# Designing a minibinder against a CarD family transcriptional regulator

A phenylalanine on a β-strand marks the middle of this site on the target, a CarD family transcriptional regulator from Bacillota.

Target sequence: MFEKGDLVTYGCKGVCEVKNITTLNLEGIPKDRLYYEMQSMVNAGSRIFSPVGQEEKNAMRAVLTKEEAEELLGQLPECRLCWEKDERRREETYRRIINHSDARGMLCMIRTITDYGRERVLEGRRMPAMDSRYLKAAEDNLYAELSIAMEIPRSAFKEYMAARMGELSGALQAL

Starting 63-residue binder: MRYRISMYKDYKIIESIKVEVSKEKLRKIIKELMKKNPDADGLTVADLDSGGPRLEIEINFPD

Predicted structure:
């Protein structure tokens, strides 16, 4: 159970702050049922109410610690998804990763889609719109979480990750 | 004030309406939408007339 002030990820909504634990006065909802009242840190205008006791079902988890985030980023060389030719299968995989707030899955998505997009640009082609939408969604959610965990400003974090992925590519090519 | 109310199930919008009403009447409309959609997983309410960032409330219903 989370407390007021806790930072969590909430399914596909990304990082939220627990602002209160309260009941709702809405007909059709038991008046003694407790809810987390959360403020999205990805979309500042969004407020989310989610039942206490359904955290696992709703893919609600604590934001990674600094140590956990560093360990995750250490796995970057192994973070890859198998590229499915079928666009619908790719979308289903991306949706599952994001809906479950799967940090490693989102890191793998970002690397895999970014690498594929580079290949298409070299061939004079553009990244498919579906993959581009999910890349942005994964970056919005995962980079918000990692920037908080690693104490790097969100405005600088995308460049930090790009440099880290570029170092990996350069190291592989030098072999 | 103008509001968009959306009922969702399985991550999909199953009903969405725009209304221009007071906050008191908004609660009645939400009640009626919930009765019409008893299998919904939750709802969102967006304030379409906010002067700053678009304000939205989401309520995820218990099992």
């Amino acid at each position: 159970m989370f407390e007021k002030g806790d930072l969590v990820t909430y399914g596909c909504k990304g990082v939220c702050e627990v602002k209160n634990i309260t009941t709702l006065n809405l007909e059709g909802i038991p008046k003694d049922r407790l809810y987390y009242e959360m403020q999205s840190m990805v979309n500042a205008g969004s407020r989310i109410f989610s039942p206490v006791g359904q955290e696992e079902k709703n893919a609600m988890r604590a934001v990674l610690t600094k140590e956990e985030a560093e360990e995750l980023l250490g796995q970057l060389p192994e973070c890859r998804l198998c590229w499915e030719k079928d666009e619908r299968r790719r979308e289903e995989t991306y949706r599952r990763i994001i809906n479950h707030s799967d940090a490693r899955g989102m890191l793998c998505m970002i690397r895999t889609i970014t690498d594929y997009g580079r290949e298409r640009v070299l061939e004079g082609r553009r990244m498919p719109a579906m993959d581009s939408r999910y890349l942005k969604a994964a970056e919005d959610n995962l980079y918000a979480e990692l920037s908080i965990a690693m104490e790097i400003p969100r405005s600088a974090f995308k460049e930090y990750m790009a440099a880290r992925m570029g170092e990996l590519s350069g190291a592989l090519q030098a072999l | 004030m103008r509001y968009r109310i959306s009922m969702y199930k399985d991550y999909k919008i199953i009903e969405s309406i725009k209304v221009e009403v007071s906050k008191e009447k908004l609660r009645k409309i939400i009640k009626e939408l919930m009765k019409k959609n008893p299998d919904a997983d939750g709802l969102t309410v967006a304030d379409l007339d906010s002067g700053g960032p678009r304000l939205e409330i989401e309520i995820n219903f218990p099992d």

That phenylalanine is F49. The binder's fourth strand pairs with the backbone of target G45, R47 and F49, while its first helix lies against the target loop around L26. All structures and outcomes here are computed predictions, untested by experiment. Each mutant is built from, and compared with, the best design so far, called the parent sequence.

## 1. E56W and N60W

What happens when E56W and N60W put tryptophans on the pairing strand? Predicted affinity is far lower. E56 and N60 paired with the target backbone, and N60 also hydrogen-bonded to target Y10 and N58; the mutant cannot be placed reliably. Crowding is plausible, but either edit could be responsible.

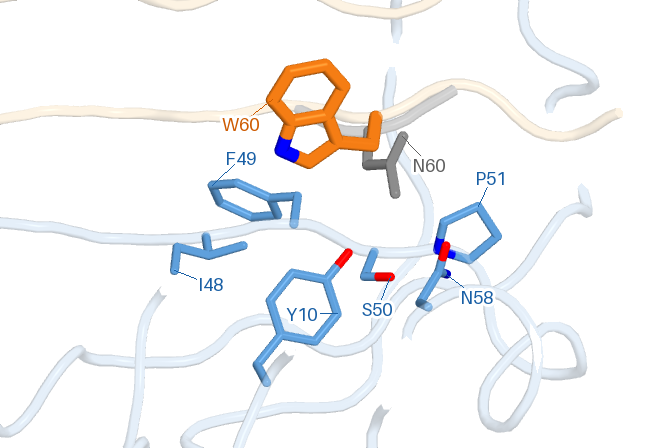
N60W near target Y10, F49 and N58, with the old side chain gray, the new one orange and target residues blue. These views use one predicted model apiece and draw its polar contacts as dashes; only those that persist from model to model count as bonds in the text.

## 2. E56S

How does E56S fare on the same strand? It brings a predicted gain and joins the parent sequence. Serine keeps the backbone bonds to target G45 and R47, and binder D63 now rests against target Q54. Pairing evidently needs no glutamate here, though these contacts hardly explain the improvement.

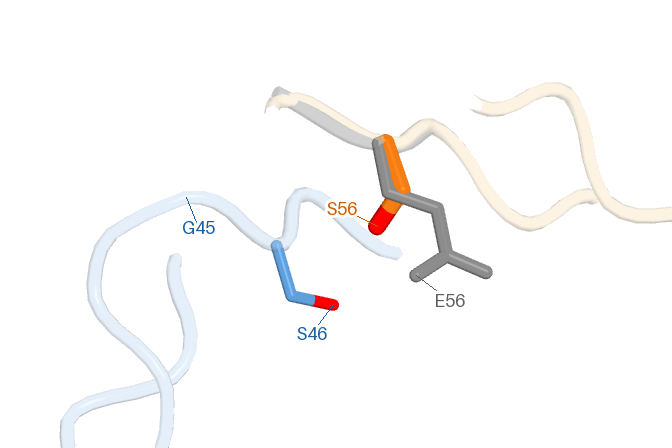
E56S beside target G45 and S46.

## 3. P53F and R54A

What do P53F and R54A do in the preceding loop? They cause a large predicted loss. Both original residues grazed target G45; alanine still does, but phenylalanine finds no steady partner. Binder N60 also loses its hydrogen bond to target N58. With so little direct contact at stake, an altered loop shape may be the cause.

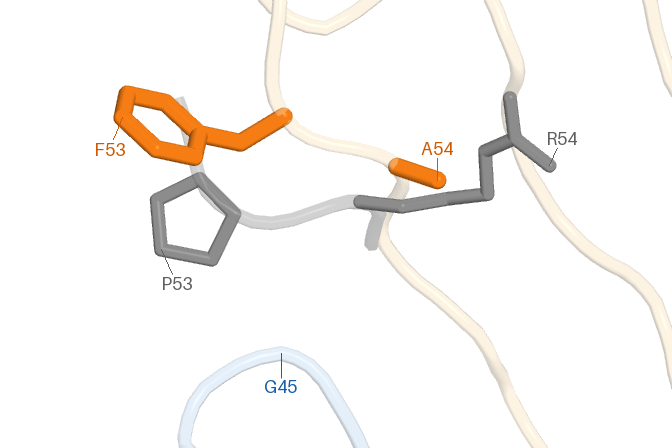
P53F and R54A near target G45.

## 4. S56K and N60D

How do the charges of S56K and N60D suit the strand? Predicted affinity drops sharply. Backbone pairing survives, and D60 still bonds to target Y10, but N60's contacts with target P51 and N58 vanish. Lysine near target R47 might be repelled, although the edits cannot be separated.

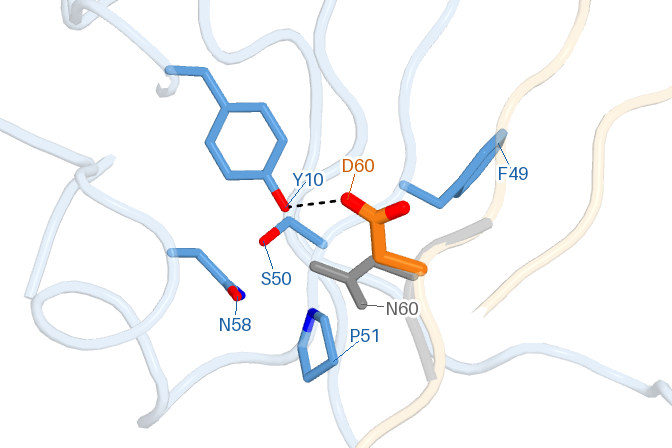
N60D among target Y10, P51 and N58.

## 5. Y11F, K31Y and N60K

What follows from Y11F in a loop, K31Y in the helix and N60K in the strand? Predicted affinity is higher, and all three enter the parent sequence.

F11 keeps touching target N99, and Y31 lies against target E27 without the former salt bridge. K60 gives up hydrogen bonds to target Y10 and N58 but still pairs with F49 and leans on P51 and N58. Binder M34 shifts from target L26 to G28. No single edit earns the credit, but the lost polar contacts appear dispensable.

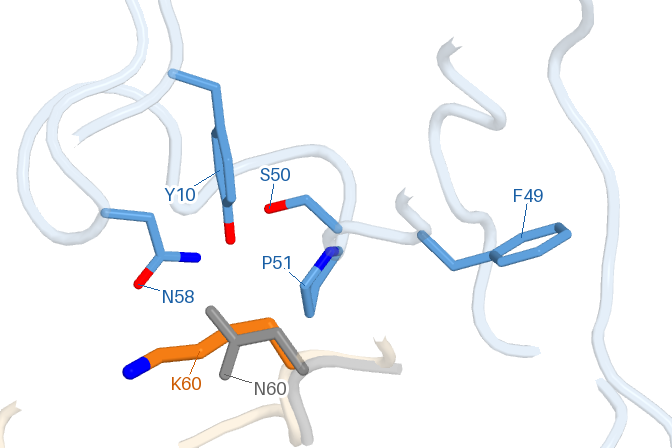
N60K with target Y10, P51 and N58.

## 6. K12R and I57T

Do K12R in the second strand and I57T in the fourth matter? Predicted affinity is about the same, so the parent sequence stays. Threonine retains isoleucine's contact with target F49 and adds a hydrogen bond to R47. Where K12 had no steady partner, R12 approaches the like charge of target R95. These effects may cancel, or both may be small.

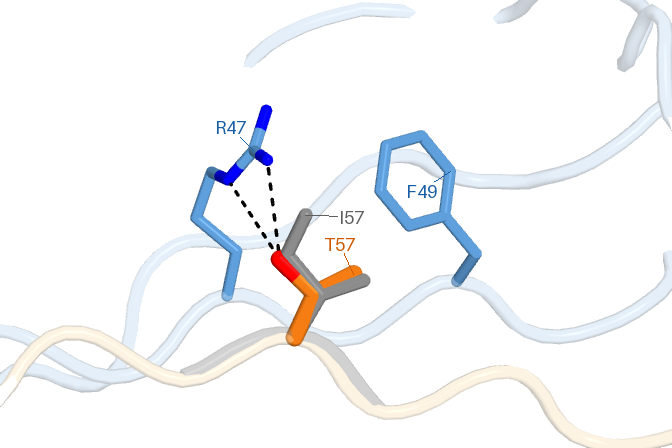
I57T beside target R47 and F49.

## 7. F11S and D63Q

What about the loop edits F11S and D63Q? Predicted affinity hardly moves, and neither is kept. Serine only brushes target N99, where phenylalanine sat snugly. Q63 loses the salt bridge to target K57 but makes backbone hydrogen bonds with Q54 and K57. Binder F61 also leaves target I29, at no apparent net cost.

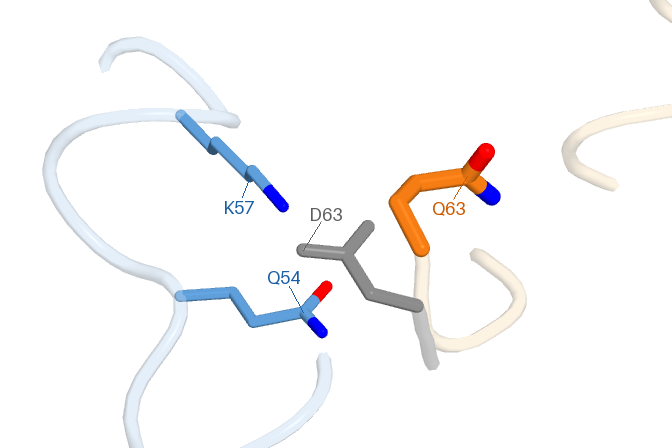
D63Q near target Q54 and K57.

## 8. I57T

What does I57T do alone? Predicted affinity stays level, and the parent sequence stands. Threonine touches target F49 as isoleucine did, this time without bonding to R47. Their shared β-branched shape may make them interchangeable here.

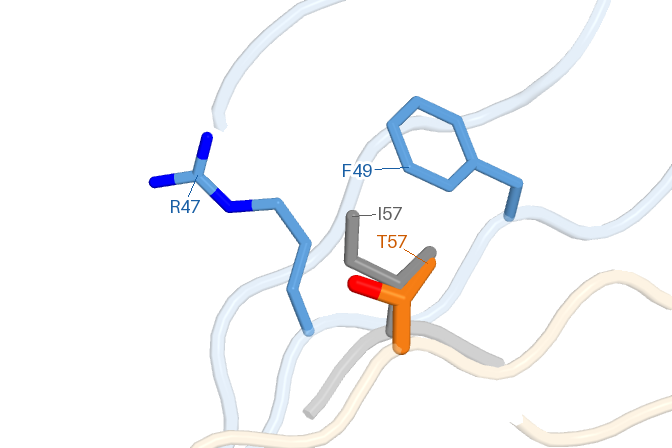
I57T with target R47 and F49.

## 9. I30A, I57V and F61I

How does the binder respond to the smaller side chains of I30A, I57V and F61I? The predicted loss is large. The original residues covered target L26, F49 and I29 respectively, and no dependable binding arrangement now emerges. Trimming them together probably hollows out the hydrophobic interface or the binder's own core.

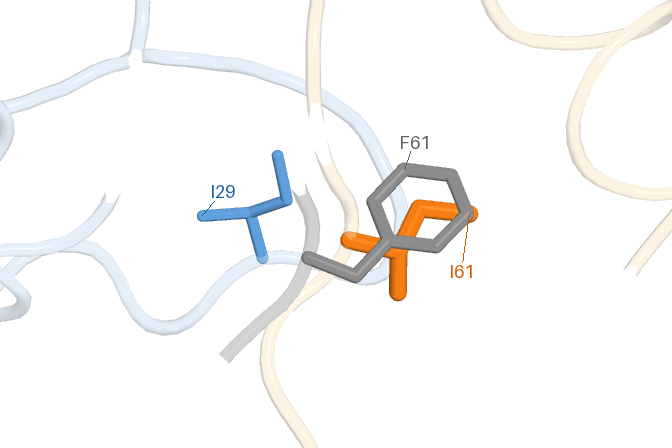
F61I beside target I29.

## 10. I57L and I59L

Does moving a branch point, through I57L and I59L, make a difference? Predicted affinity is lower. L57 still meets target F49, but L59 leaves L24 and F49 for target Y35, which also gains a backbone hydrogen bond with binder K60. The contacts suggest that shape matters at 59, though that edit is not isolated.

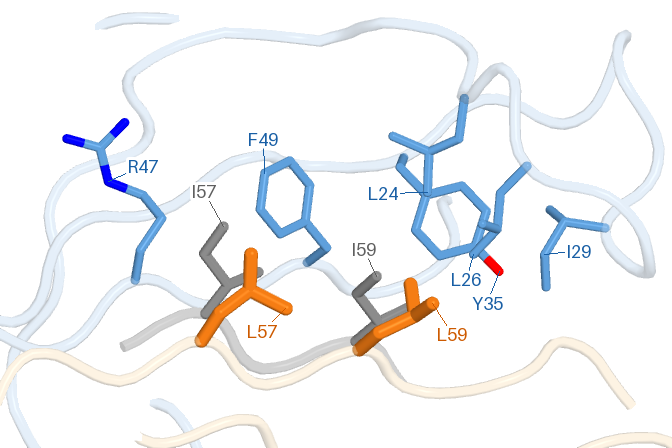
I57L and I59L among target L24, Y35 and F49.

## 11. M34Q, E58F and K60Q

What comes of combining M34Q, E58F and K60Q? Predicted affinity is essentially unchanged, and none is adopted. In the helix, Q34 exchanges contact with target G28 for a bond to E27's backbone. F58 lies against target K13 and I48, giving up the K13 salt bridge. Hydrogen bonds also form from binder Q60 to target Y10 and from binder S56 to target S46, yet bring no net benefit.

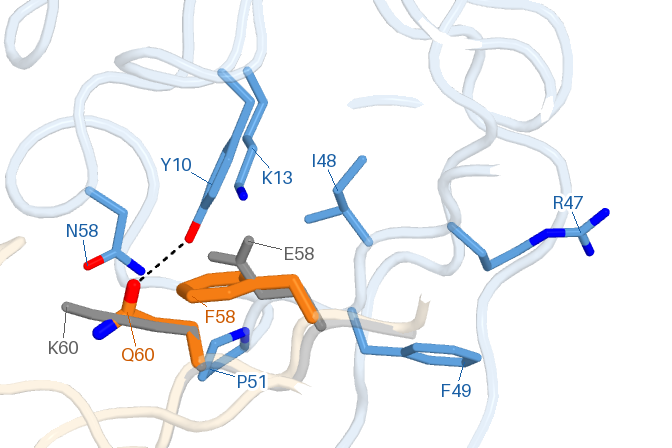
E58F and K60Q near target Y10, K13, I48 and N58.

## 12. M34R and F61I

Where do M34R and F61I lead? They lead to a large predicted loss. R34 keeps contact with target G28 and bonds to E27's backbone, while I61 leaves target I29 and merely skims Y35, P51 and Q54. Both mutants containing F61I fare badly, hinting that the ring matters, although mutant 7 shows that the I29 contact itself can be spared.

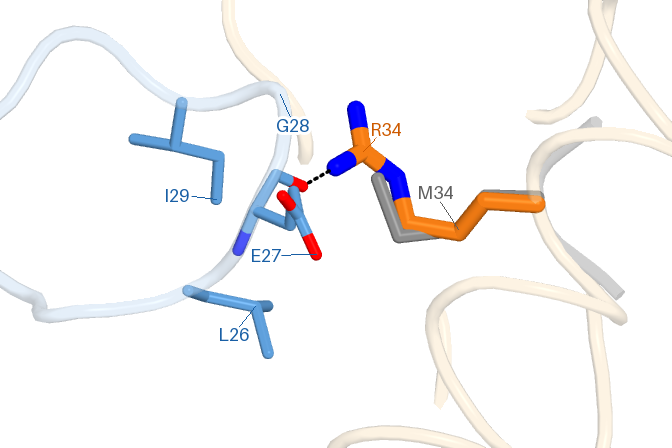
M34R beside target E27 and G28.

## 13. I57T and E58F

How do I57T and E58F behave together? The pair gives a predicted gain and passes into the parent sequence. T57 stays on target F49 and bonds to R47. F58 keeps the backbone pairing and trades the salt bridge for a seat among target Y10, K13 and I48. Binder F11, P53 and S56 gain contacts with target C12, A44 and S46 respectively.

Because I57T alone is neutral, E58F appears to make the difference, perhaps by covering nonpolar surface. Context matters, since mutant 11 also carries it.

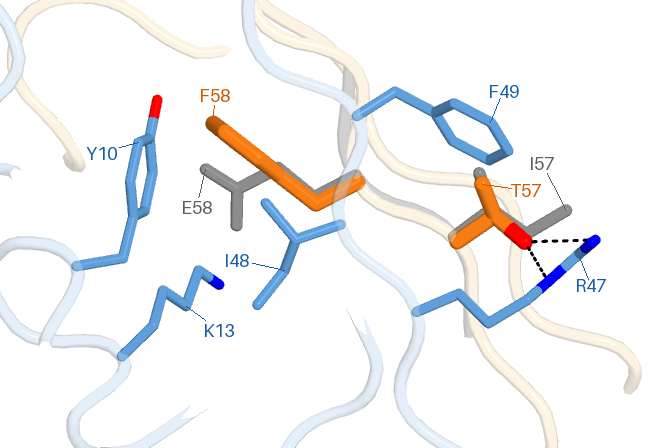
I57T and E58F among target Y10, K13, R47, I48 and F49.

## 14. I59M

What does the flexible side chain of I59M do? Predicted affinity is far lower. Isoleucine nestled against target L24 and F49, whereas methionine holds no lasting contact. The binder shifts, and its T57 loses the bond to target R47. Hydrophobicity alone seems insufficient without isoleucine's shape.

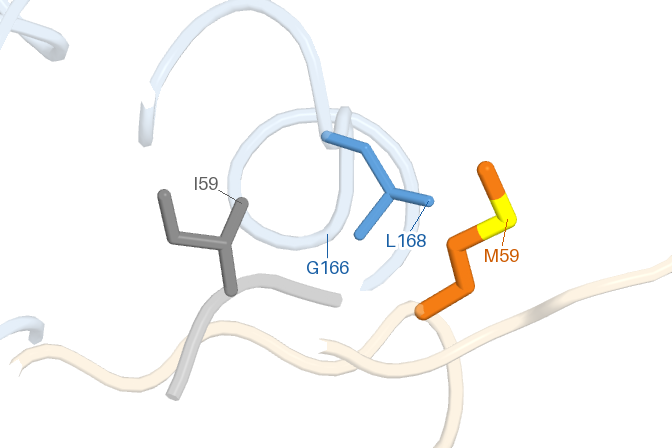
I59M, with the old binder laid onto the new pose and target G166 and L168 drawn.

## 15. K18P, M34R and D63Q

What results from K18P, M34R and D63Q? The result is a predicted loss. Position 18 remains away from the target, R34 swaps target G28 for E27's backbone, and Q63 loses the salt bridge to target K57. Binder P53, I59 and F61 slip off target A44, L24 and I29 respectively. Proline may distort the second strand, though M34R also appears in an earlier predicted loss.

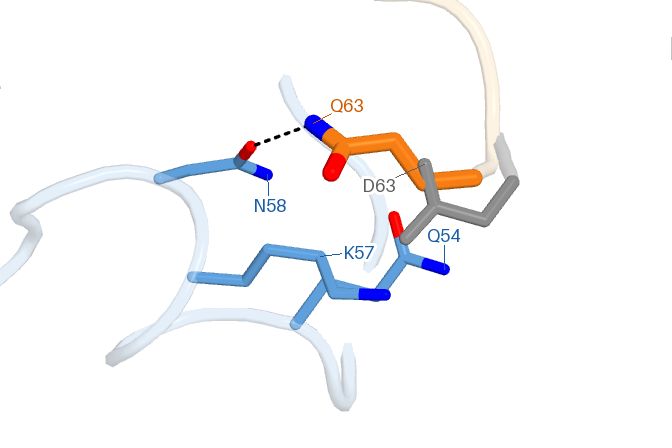
D63Q near target Q54, K57 and N58.

## 16. P53F

How does P53F fare by itself? Predicted affinity falls steeply. Proline touched target A44, whereas phenylalanine meets Y35. Binder T57 loses its bond to target R47, and F61 leaves target I29. Echoing mutant 3, this suggests that proline shapes the loop leading into the pairing strand.

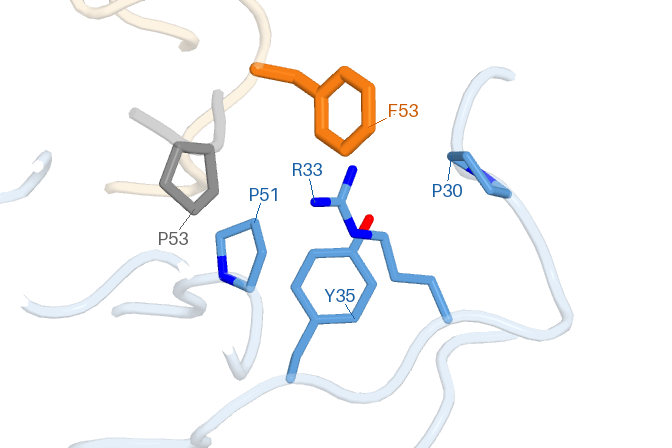
P53F, with the old binder laid onto the new pose and target P30, R33, Y35 and P51 drawn.

## 17. L55E

What does the charge of L55E do to that loop? Predicted affinity is about the same, so leucine stays. Leucine rested on target G45, which glutamate only grazes, suggesting that this contact contributes little.

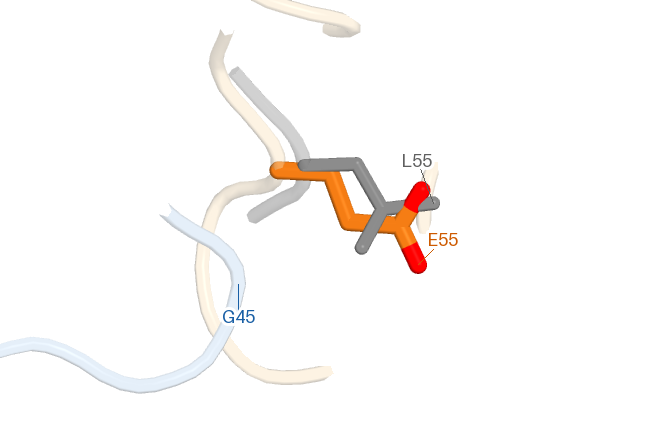
L55E beside target G45.

## What this target wants

The best design is mutant 13, carrying Y11F, K31Y, E56S, I57T, E58F and N60K. Its modelled interface is confident, and its predicted affinity is far higher than the starting binder's.

Final sequence: MRYRISMYKDFKIIESIKVEVSKEKLRKIIYELMKKNPDADGLTVADLDSGGPRLSTFIKFPD

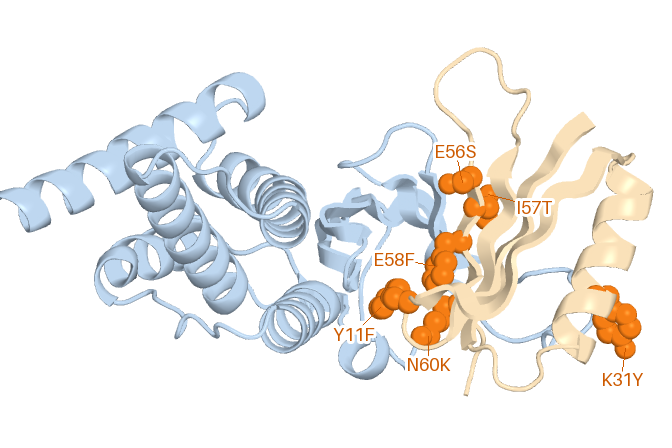
The final complex, with the target pale blue, the binder pale orange and side chains that differ from the start as orange spheres.

The predictions favor a binder strand whose positions 56, 58 and 60 pair with target G45, R47 and F49. Along it, they favor a small serine at 56, threonine or isoleucine at 57, and isoleucine at 59 against target L24 and F49. Alongside T57, phenylalanine at 58 suits the patch of target Y10, K13 and I48. Lysine or glutamine fits at 60, reaching along target P51 and N58.

Around the strand, the predictions favor keeping binder P53 and, less certainly, the hydrophobic I30 and F61, while positions 11 and 55 look tolerant. They disfavor methionine at 59 and phenylalanine at 53. They also disfavor certain combinations: tryptophans at 56 and 60, S56K with N60D, leucines at 57 and 59, and trimming several hydrophobic side chains at once.